Side-chain edits in a minibinder against a Casjensviridae helix-turn-helix protein

The target was a helix-turn-helix DNA binding domain protein from unclassified Casjensviridae.

Target sequence: MTKMKNVMNLRRRGFLTEQQVLTAARFKKNPNDFKLAPTLYRTLFDIIVRDIPLETIERERGWPTRSAKLMLSQLLYALEECYGWWIGEDPQPESDTVRKLSDDLKFVTGQDDQRVPKLIEEFGFTPKEARLFVILSDNPGKVFSKETLIRRLYHGQSEDEIPETKIVDVFICKMRKKLPEDFRITTHWGEGYSFRVESKEAAA

Starting binder sequence: MLNEKFLKKFKENPGELNESYFESEDNLIEAAEFISEESGGIPKEKVKLMVKQALEDPKARKRFRRAFLRVLIVAIILDSQ

Structure prediction before any mutation:
């Protein structure tokens, strides 16, 4: 019951509480005892029981970098609500907790304005270029199809207002001219684009 | 079925989820129904208790707001496919 590598790694790093680890252990021991929406059940099963690496889940499902740990944390909290709702006061200040959740909400909706102005100032990006950079850099090494990129860039717009995917090629071309050499956007022919920062020491 | 109209409303206007939103009984009931539907496993009796506590106790209201934001974030990630 203690070979939950994803869960224990996040506990060691302070992302999960002891109660969340106990909840994950209960799920692993008797996963069929929990009545969850099918997608949530499969997500917990893949992370906790199958112990699939979080970055693999993010790549396969098209989720942003860091979203799988966020998903796991929120789902374990929800399971605690079912089995231990009244756990006492949260030691974190309420305003700081709500601010973090509000930032996470802006991140998942593509309205993360905090980084966009800084990227515009630092690299001379247009707003669309800055948003595209956020998408790519949040998942280093992940290959994003142009279809996925365009839908995230134009999130909340109707299908007939979304430009053709080839506009992504134009954004990437302009971004490459504005980025330092160690900030690499890689073209994966027939698949899409990825991003990572290359170490100068590795190049030597 | 997801509340697609409900999700679209908060995807477009996340700032609407301020403190005053959670002081309205009608909003709390709507949010509680969303939590129950999206979780698939939280009993409606427990969700009704959450609404009652949130109306009566500011600490419970703050906890309810956090719970709703967490479920909303989960729902939006799942909808991103």
């Amino acid at each position: 019951m203690t070979k939950m590598k994803n869960v224990m790694n996040l506990r060691r790093r302070g992302f999960l509480t002891e109660q969340q680890v106990l909840t994950a252990a209960r799920f692993k021991k008797n996963p069929n005892d929990f009545k969850l929406a099918p997608t949530l059940y499969r997500t917990l099963f893949d992370i906790i029981v199958r112990d699939i690496p979080l970055e693999t889940i993010e790549r396969e499902r098209g989720w942003p970098t860091r979203s799988a740990k966020l998903m796991l944390s929120q789902l374990l909290y929800a399971l605690e609500e079912c089995y231990g709702w009244w756990i006492g006061e949260d030691p974190q200040p309420e305003s700081d907790t709500v601010r973090k959740l509000s930032d996470d909400l802006k991140f998942v909706t593509g309205q993360d304005d905090q980084r966009v102005p800084k990227l515009i100032e630092e690299f001379g990006f247009t707003p669309k270029e800055a948003r595209l950079f956020v998408i790519l850099s949040d998942n280093p090494g992940k290959v994003f199809s142009k279809e996925t990129l365009i839908r995230r860039l134009y999130h909340g717009q109707s299908e007939d207002e979304i430009p053709e995917t080839k506009i992504v090629d134009v954004f990437i071309c302009k971004m490459r001219k504005k980025l330092p050499e160690d900030f690499r956007i890689t073209t994966h022919w027939g698949e899409g684009y990825s991003f990572r920062v290359e170490s100068k020491e590795a190049a030597a | 079925m997801l509340n697609e109209k409900f999700l679209k409303k908060f995807k477009e206007n996340p700032g609407e989820l301020n403190e005053s939103y959670f002081e309205s009984e009608d909003n709390l009931i709507e949010a509680a129904e969303f939590i129950s539907e999206e979780s698939g496993g939280i009993p409606k009796e427990k969700v009704k208790l959450m609404v009652k506590q949130a109306l009566e106790d500011p600490k419970a209201r703050k906890r309810f707001r956090r719970a709703f934001l967490r479920v909303l974030i989960v729902a939006i990630i799942l909808d991103s496919q």

All structures and outcomes here were computed, not measured, so every effect on binding should be read as a prediction.

The first mutant carried K11L, in binder helix 1, and was predicted to bind more weakly than the starting design, which served as the initial reference. K11 had only grazed target T109 and Q111, and the mutant could not be placed reliably on the target. Such slight contacts did not explain the loss.

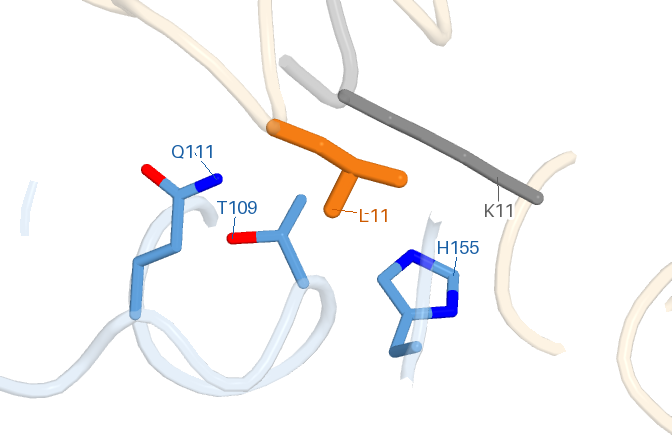
K11L laid onto the reference pose near target T109, Q111 and H155, with the old side chain gray, the new one orange and target residues blue. In every panel, a dashed line is a polar contact in that particular model; the text goes by what most predictions agree on, which may be fewer bonds.

The I73W mutant, altered in helix 5, was expected to bind less strongly than the reference. I73 had nestled among target L70, L101, D104, L105 and V108, whereas tryptophan gave no dependable binding geometry. Its indole ring may have been too bulky for this largely aliphatic patch.

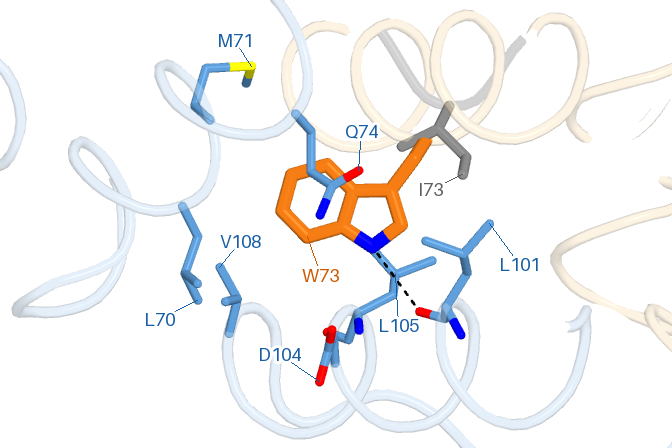
I73W among target L70, L101, D104, L105 and V108.

The predicted outcome of S39L, in helix 3, was a large improvement in binding. Leucine kept the backbone hydrogen bond that serine had made to target A37 and added packing against target C82, probably burying nonpolar surface beyond serine's reach. Elsewhere, binder I42 met target Y83, and binder I77 and S80 gained contacts with target W63. This mutant became the reference.

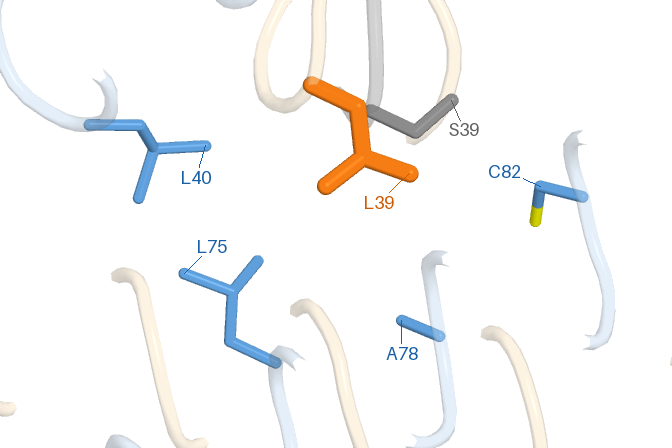
S39L beside target L40, L75, A78 and C82.

With I35M in helix 3 and K46G in helix 4, the reference was matched in modeled binding. Either residue at position 35 only brushed target C82. Glycine gave up the lysine's hydrogen bond to the backbone of C82, while binder P43 gained contact with target W86, and binder M50 and Q53 with target W85. These changes may have offset each other, and neither edit was kept.

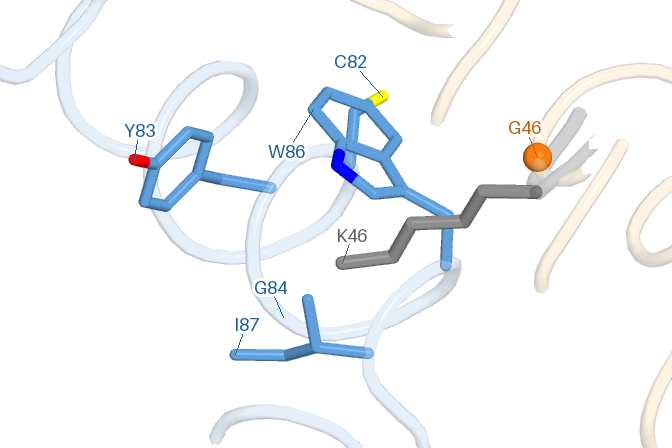
K46G near target C82, Y83, G84 and W86.

In the presence of G40W, in the loop after helix 3, computed binding was greatly diminished. The glycine backbone had formed a hydrogen bond with target Y83. Tryptophan instead packed against target L40, L75 and A78, but binder L39 and G41 lost their backbone bonds to target A37 and K35, and L39 left target C82. Making room for the ring apparently cost a backbone pairing worth more than the new hydrophobic contact.

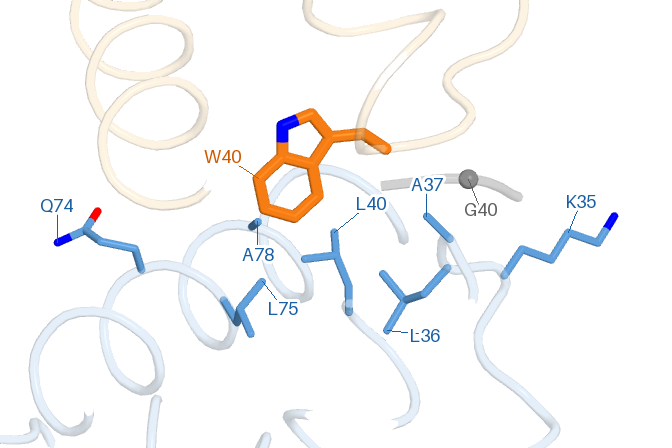
G40W with target K35, A37, L40, L75 and A78.

The mutant combining R65E and V74I, both in helix 5, was predicted to bind about as strongly as the reference. E65 rested on target V98, which arginine had scarcely reached, and I74 met the same target residues as valine: M71, Q74 and L75. The extra methyl group thus found no new partner. Packing gained elsewhere came with lost contacts to target W63, and the reference stayed.

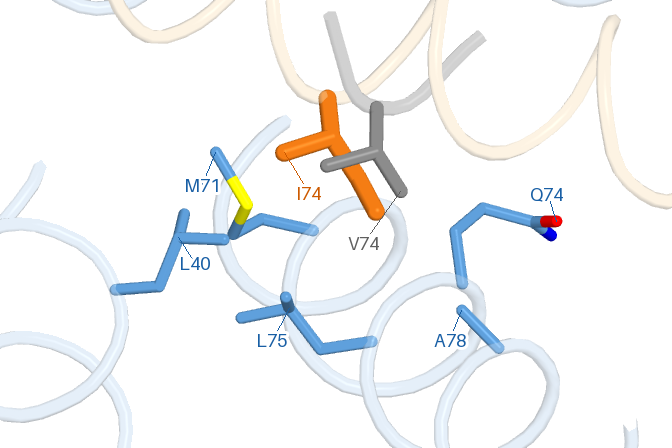
V74I facing target M71, Q74 and L75.

When R70K was applied in helix 5, binding was predicted to weaken. Lysine still lay against target Q74, Y77 and L101 and also reached D96, but arginine's hydrogen bond to Q74 disappeared, as did the salt bridge from binder R66 to target D90. Since the charge was conserved, the reach and hydrogen-bonding geometry of the guanidinium group probably mattered.

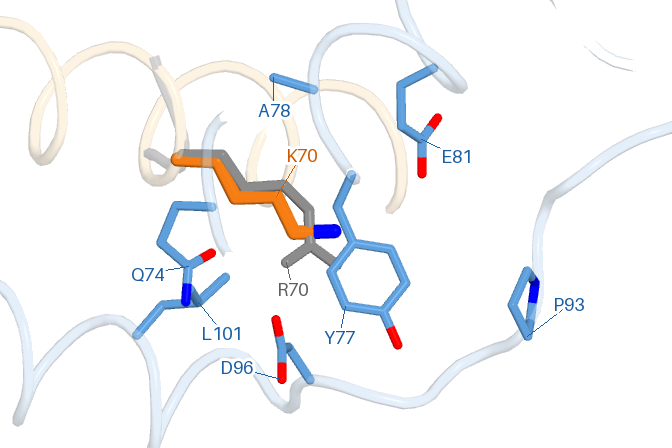
R70K among target Q74, Y77, D96 and L101.

The mutant with K11R in helix 1 and L78Y in helix 5 was expected to bind less strongly. In the reference, K11 packed against target T109 and made a backbone hydrogen bond to Q111; arginine only skimmed them. L78 had touched target T39, L40 and W63, of which tyrosine kept only T39. The larger, more polar ring may have fitted poorly, but either edit could have caused the loss.

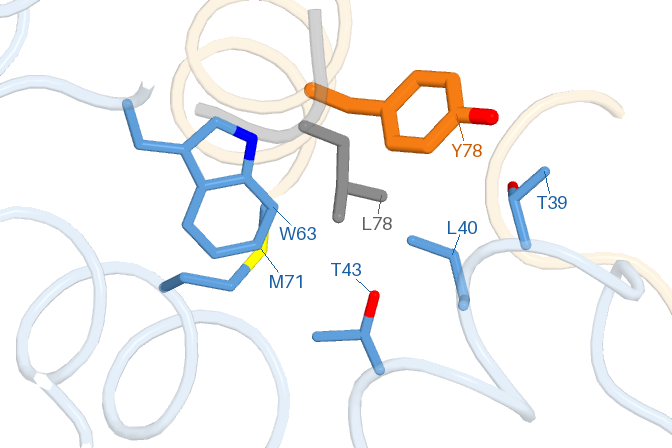
L78Y near target T39, L40, W63 and M71.

The computed outcome of combining K11L and I73W was a large loss of binding. The reference had K11 against target T109 and Q111, and I73 against target L70, D104 and L105, but the mutant's placement was too uncertain to assign contacts. Each edit had been unfavorable alone, and the presence of binder L39 did not rescue the pair.

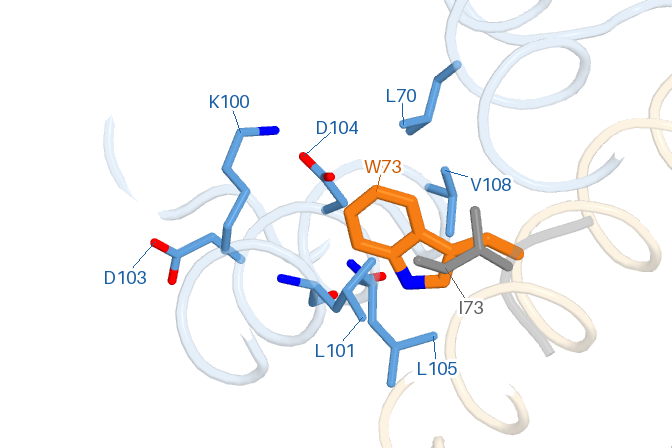
I73W laid onto the reference pose near target L70, L101, D104 and L105.

With R65L and L69R in helix 5, the mutant roughly equaled the reference in predicted binding. Position 65 lost its faint contact with target V98. L69 had packed against target L101, whereas R69 only grazed V98 and L101. Neither position seemed to bear much of the load, and the edits were not carried forward.

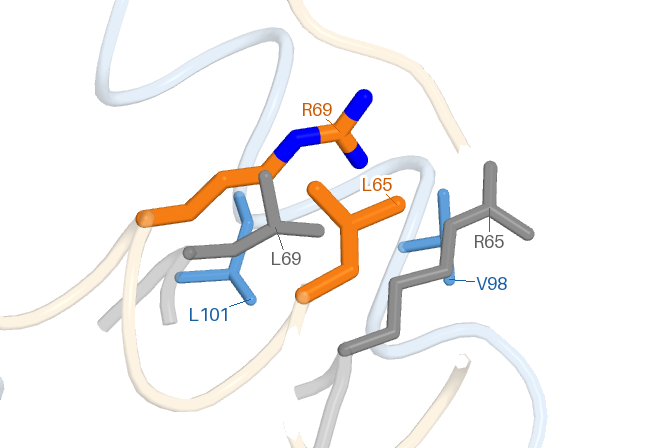
R65L and L69R beside target V98 and L101.

In the presence of R65N and I76A, both in helix 5, modeled binding was enhanced. N65 settled against target V98, which arginine had hardly touched, and A76 retained isoleucine's contact with target V108. Binder F10 gained packing against target L105 and K106, and binder K11 against Q111, while binder P14 withdrew from L105 and Q111. The smaller alanine may have let helix 1 approach, although neither edit was tested alone. Both entered the reference.

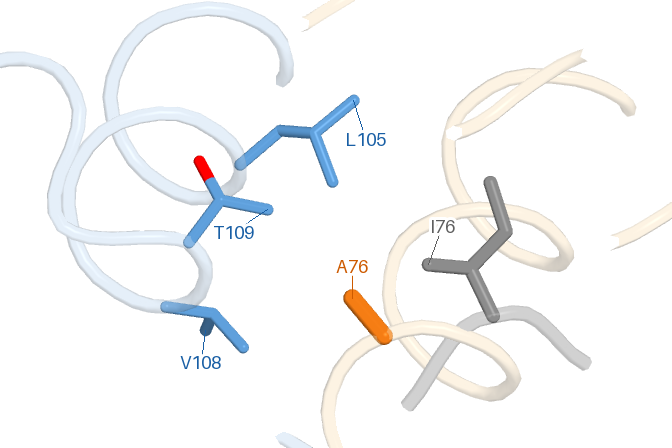
I76A next to target L105, V108 and T109.

When I77L and S80T were applied near the end of helix 5, binding was expected to weaken. I77 had contacted target W63, S67, M71 and V108; leucine kept the latter two and added L70, but lost W63 and S67. Threonine did not maintain serine's contact with target P64. Both edits thus loosened contact with the same target loop, a plausible cause that could not be assigned to either alone.

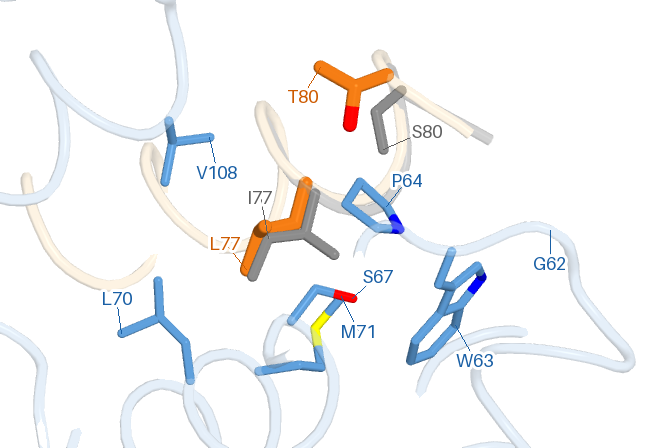
I77L and S80T with target W63, P64, S67, M71 and V108.

The I73K mutant was predicted to bind far less strongly. Isoleucine had packed against target L70, Q74, L101 and L105, and lysine retained only Q74. Binder K11 also lost its packing against target T109 and Q111, and a new salt bridge from binder R66 to target E81 did not compensate. Burying a charge among leucines was probably costly. Together with I73W, this suggested a site selective for both size and hydrophobicity.

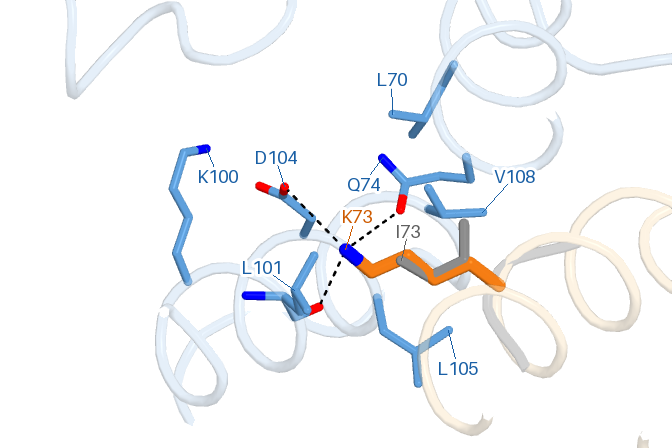
I73K among target L70, Q74, L101 and L105.

The modeled outcome of Q53W in helix 4 with R63N in helix 5 was a large loss of binding. Q53 had both packed against and hydrogen-bonded to target W85, and R63 had rested on target D90. In the mutant the binder shifted, leaving W53 without a stable partner and N63 only faintly touching target V108 and Q157. Binder F10 and K11 lost packing too. One or both original side chains may have helped fix the binder's orientation.

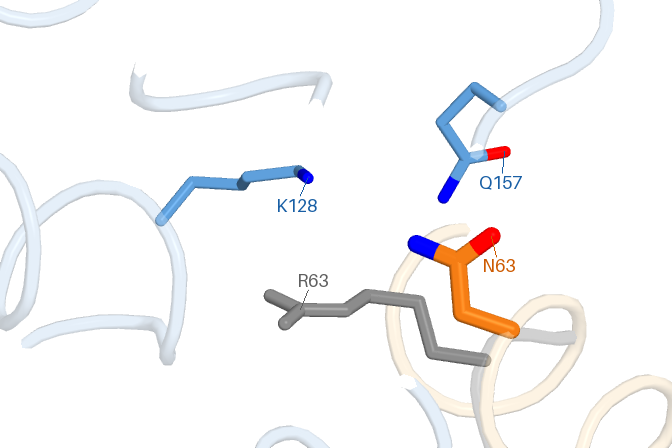
R63N near target K128 and Q157, with the reference binder laid onto the mutant's pose.

With A67F in helix 5, the reference was outperformed in predicted binding. Alanine had scarcely reached target E81 and C82, whereas phenylalanine packed against A78 and E81. Binder R63 also gained packing against target E81 and W85 and a hydrogen bond to the backbone of target E89. The ring probably filled unused space along the target helix and may have steadied that arginine. The edit was kept.

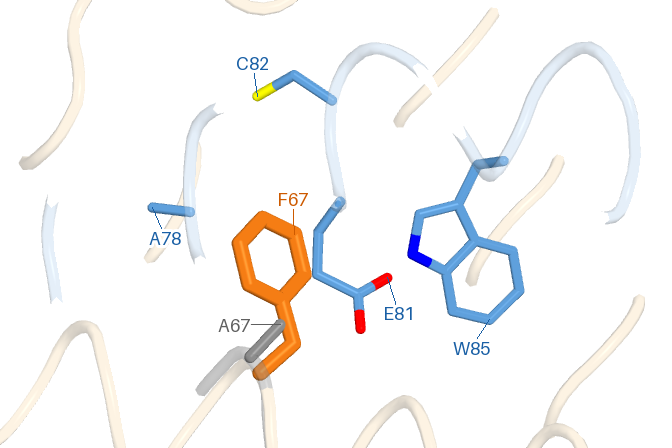
A67F beside target A78, E81, C82 and W85.

The best design overall carried S39L, R65N, A67F and I76A. Its interface was modeled with confidence, and it was predicted to bind far better than the starting design.

Final binder sequence: MLNEKFLKKFKENPGELNESYFESEDNLIEAAEFISEELGGIPKEKVKLMVKQALEDPKARKRFNRFFLRVLIVAAILDSQ

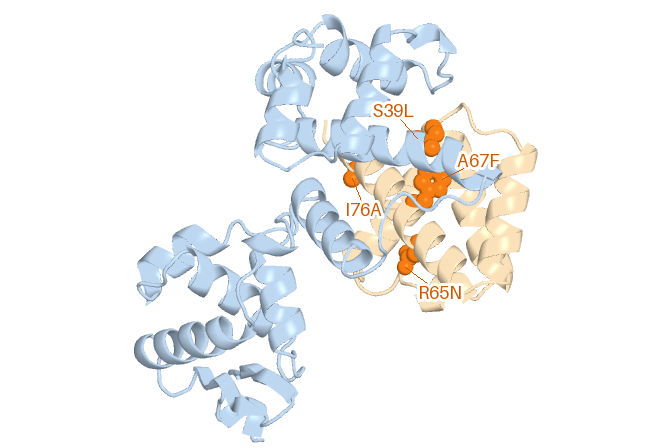
The final complex, with the target pale blue, the binder pale orange and side chains that differ from the start as orange spheres.

The predictions favored a binder whose helix 5 laid medium-sized aliphatic side chains on the target's nonpolar surface: I73 against target L70, L101 and L105, I77 against target W63 and M71, valine or isoleucine at 74, and probably leucine at 78. Added hydrophobic bulk helped where small residues had left room near target A78, as with binder L39 and F67. Position 65 appeared tolerant, and alanine sufficed at 76 alongside N65.

Around that core, the predictions favored binder R70 hydrogen-bonded to target Q74, lysine at 11, Q53 and R63 retained near target W85, and glycine at 40 to preserve the neighboring backbone pairing. They disfavored a large ring or a positive charge at 73, tryptophan at 40, and even the seemingly conservative R70K and the pairing of I77L with S80T.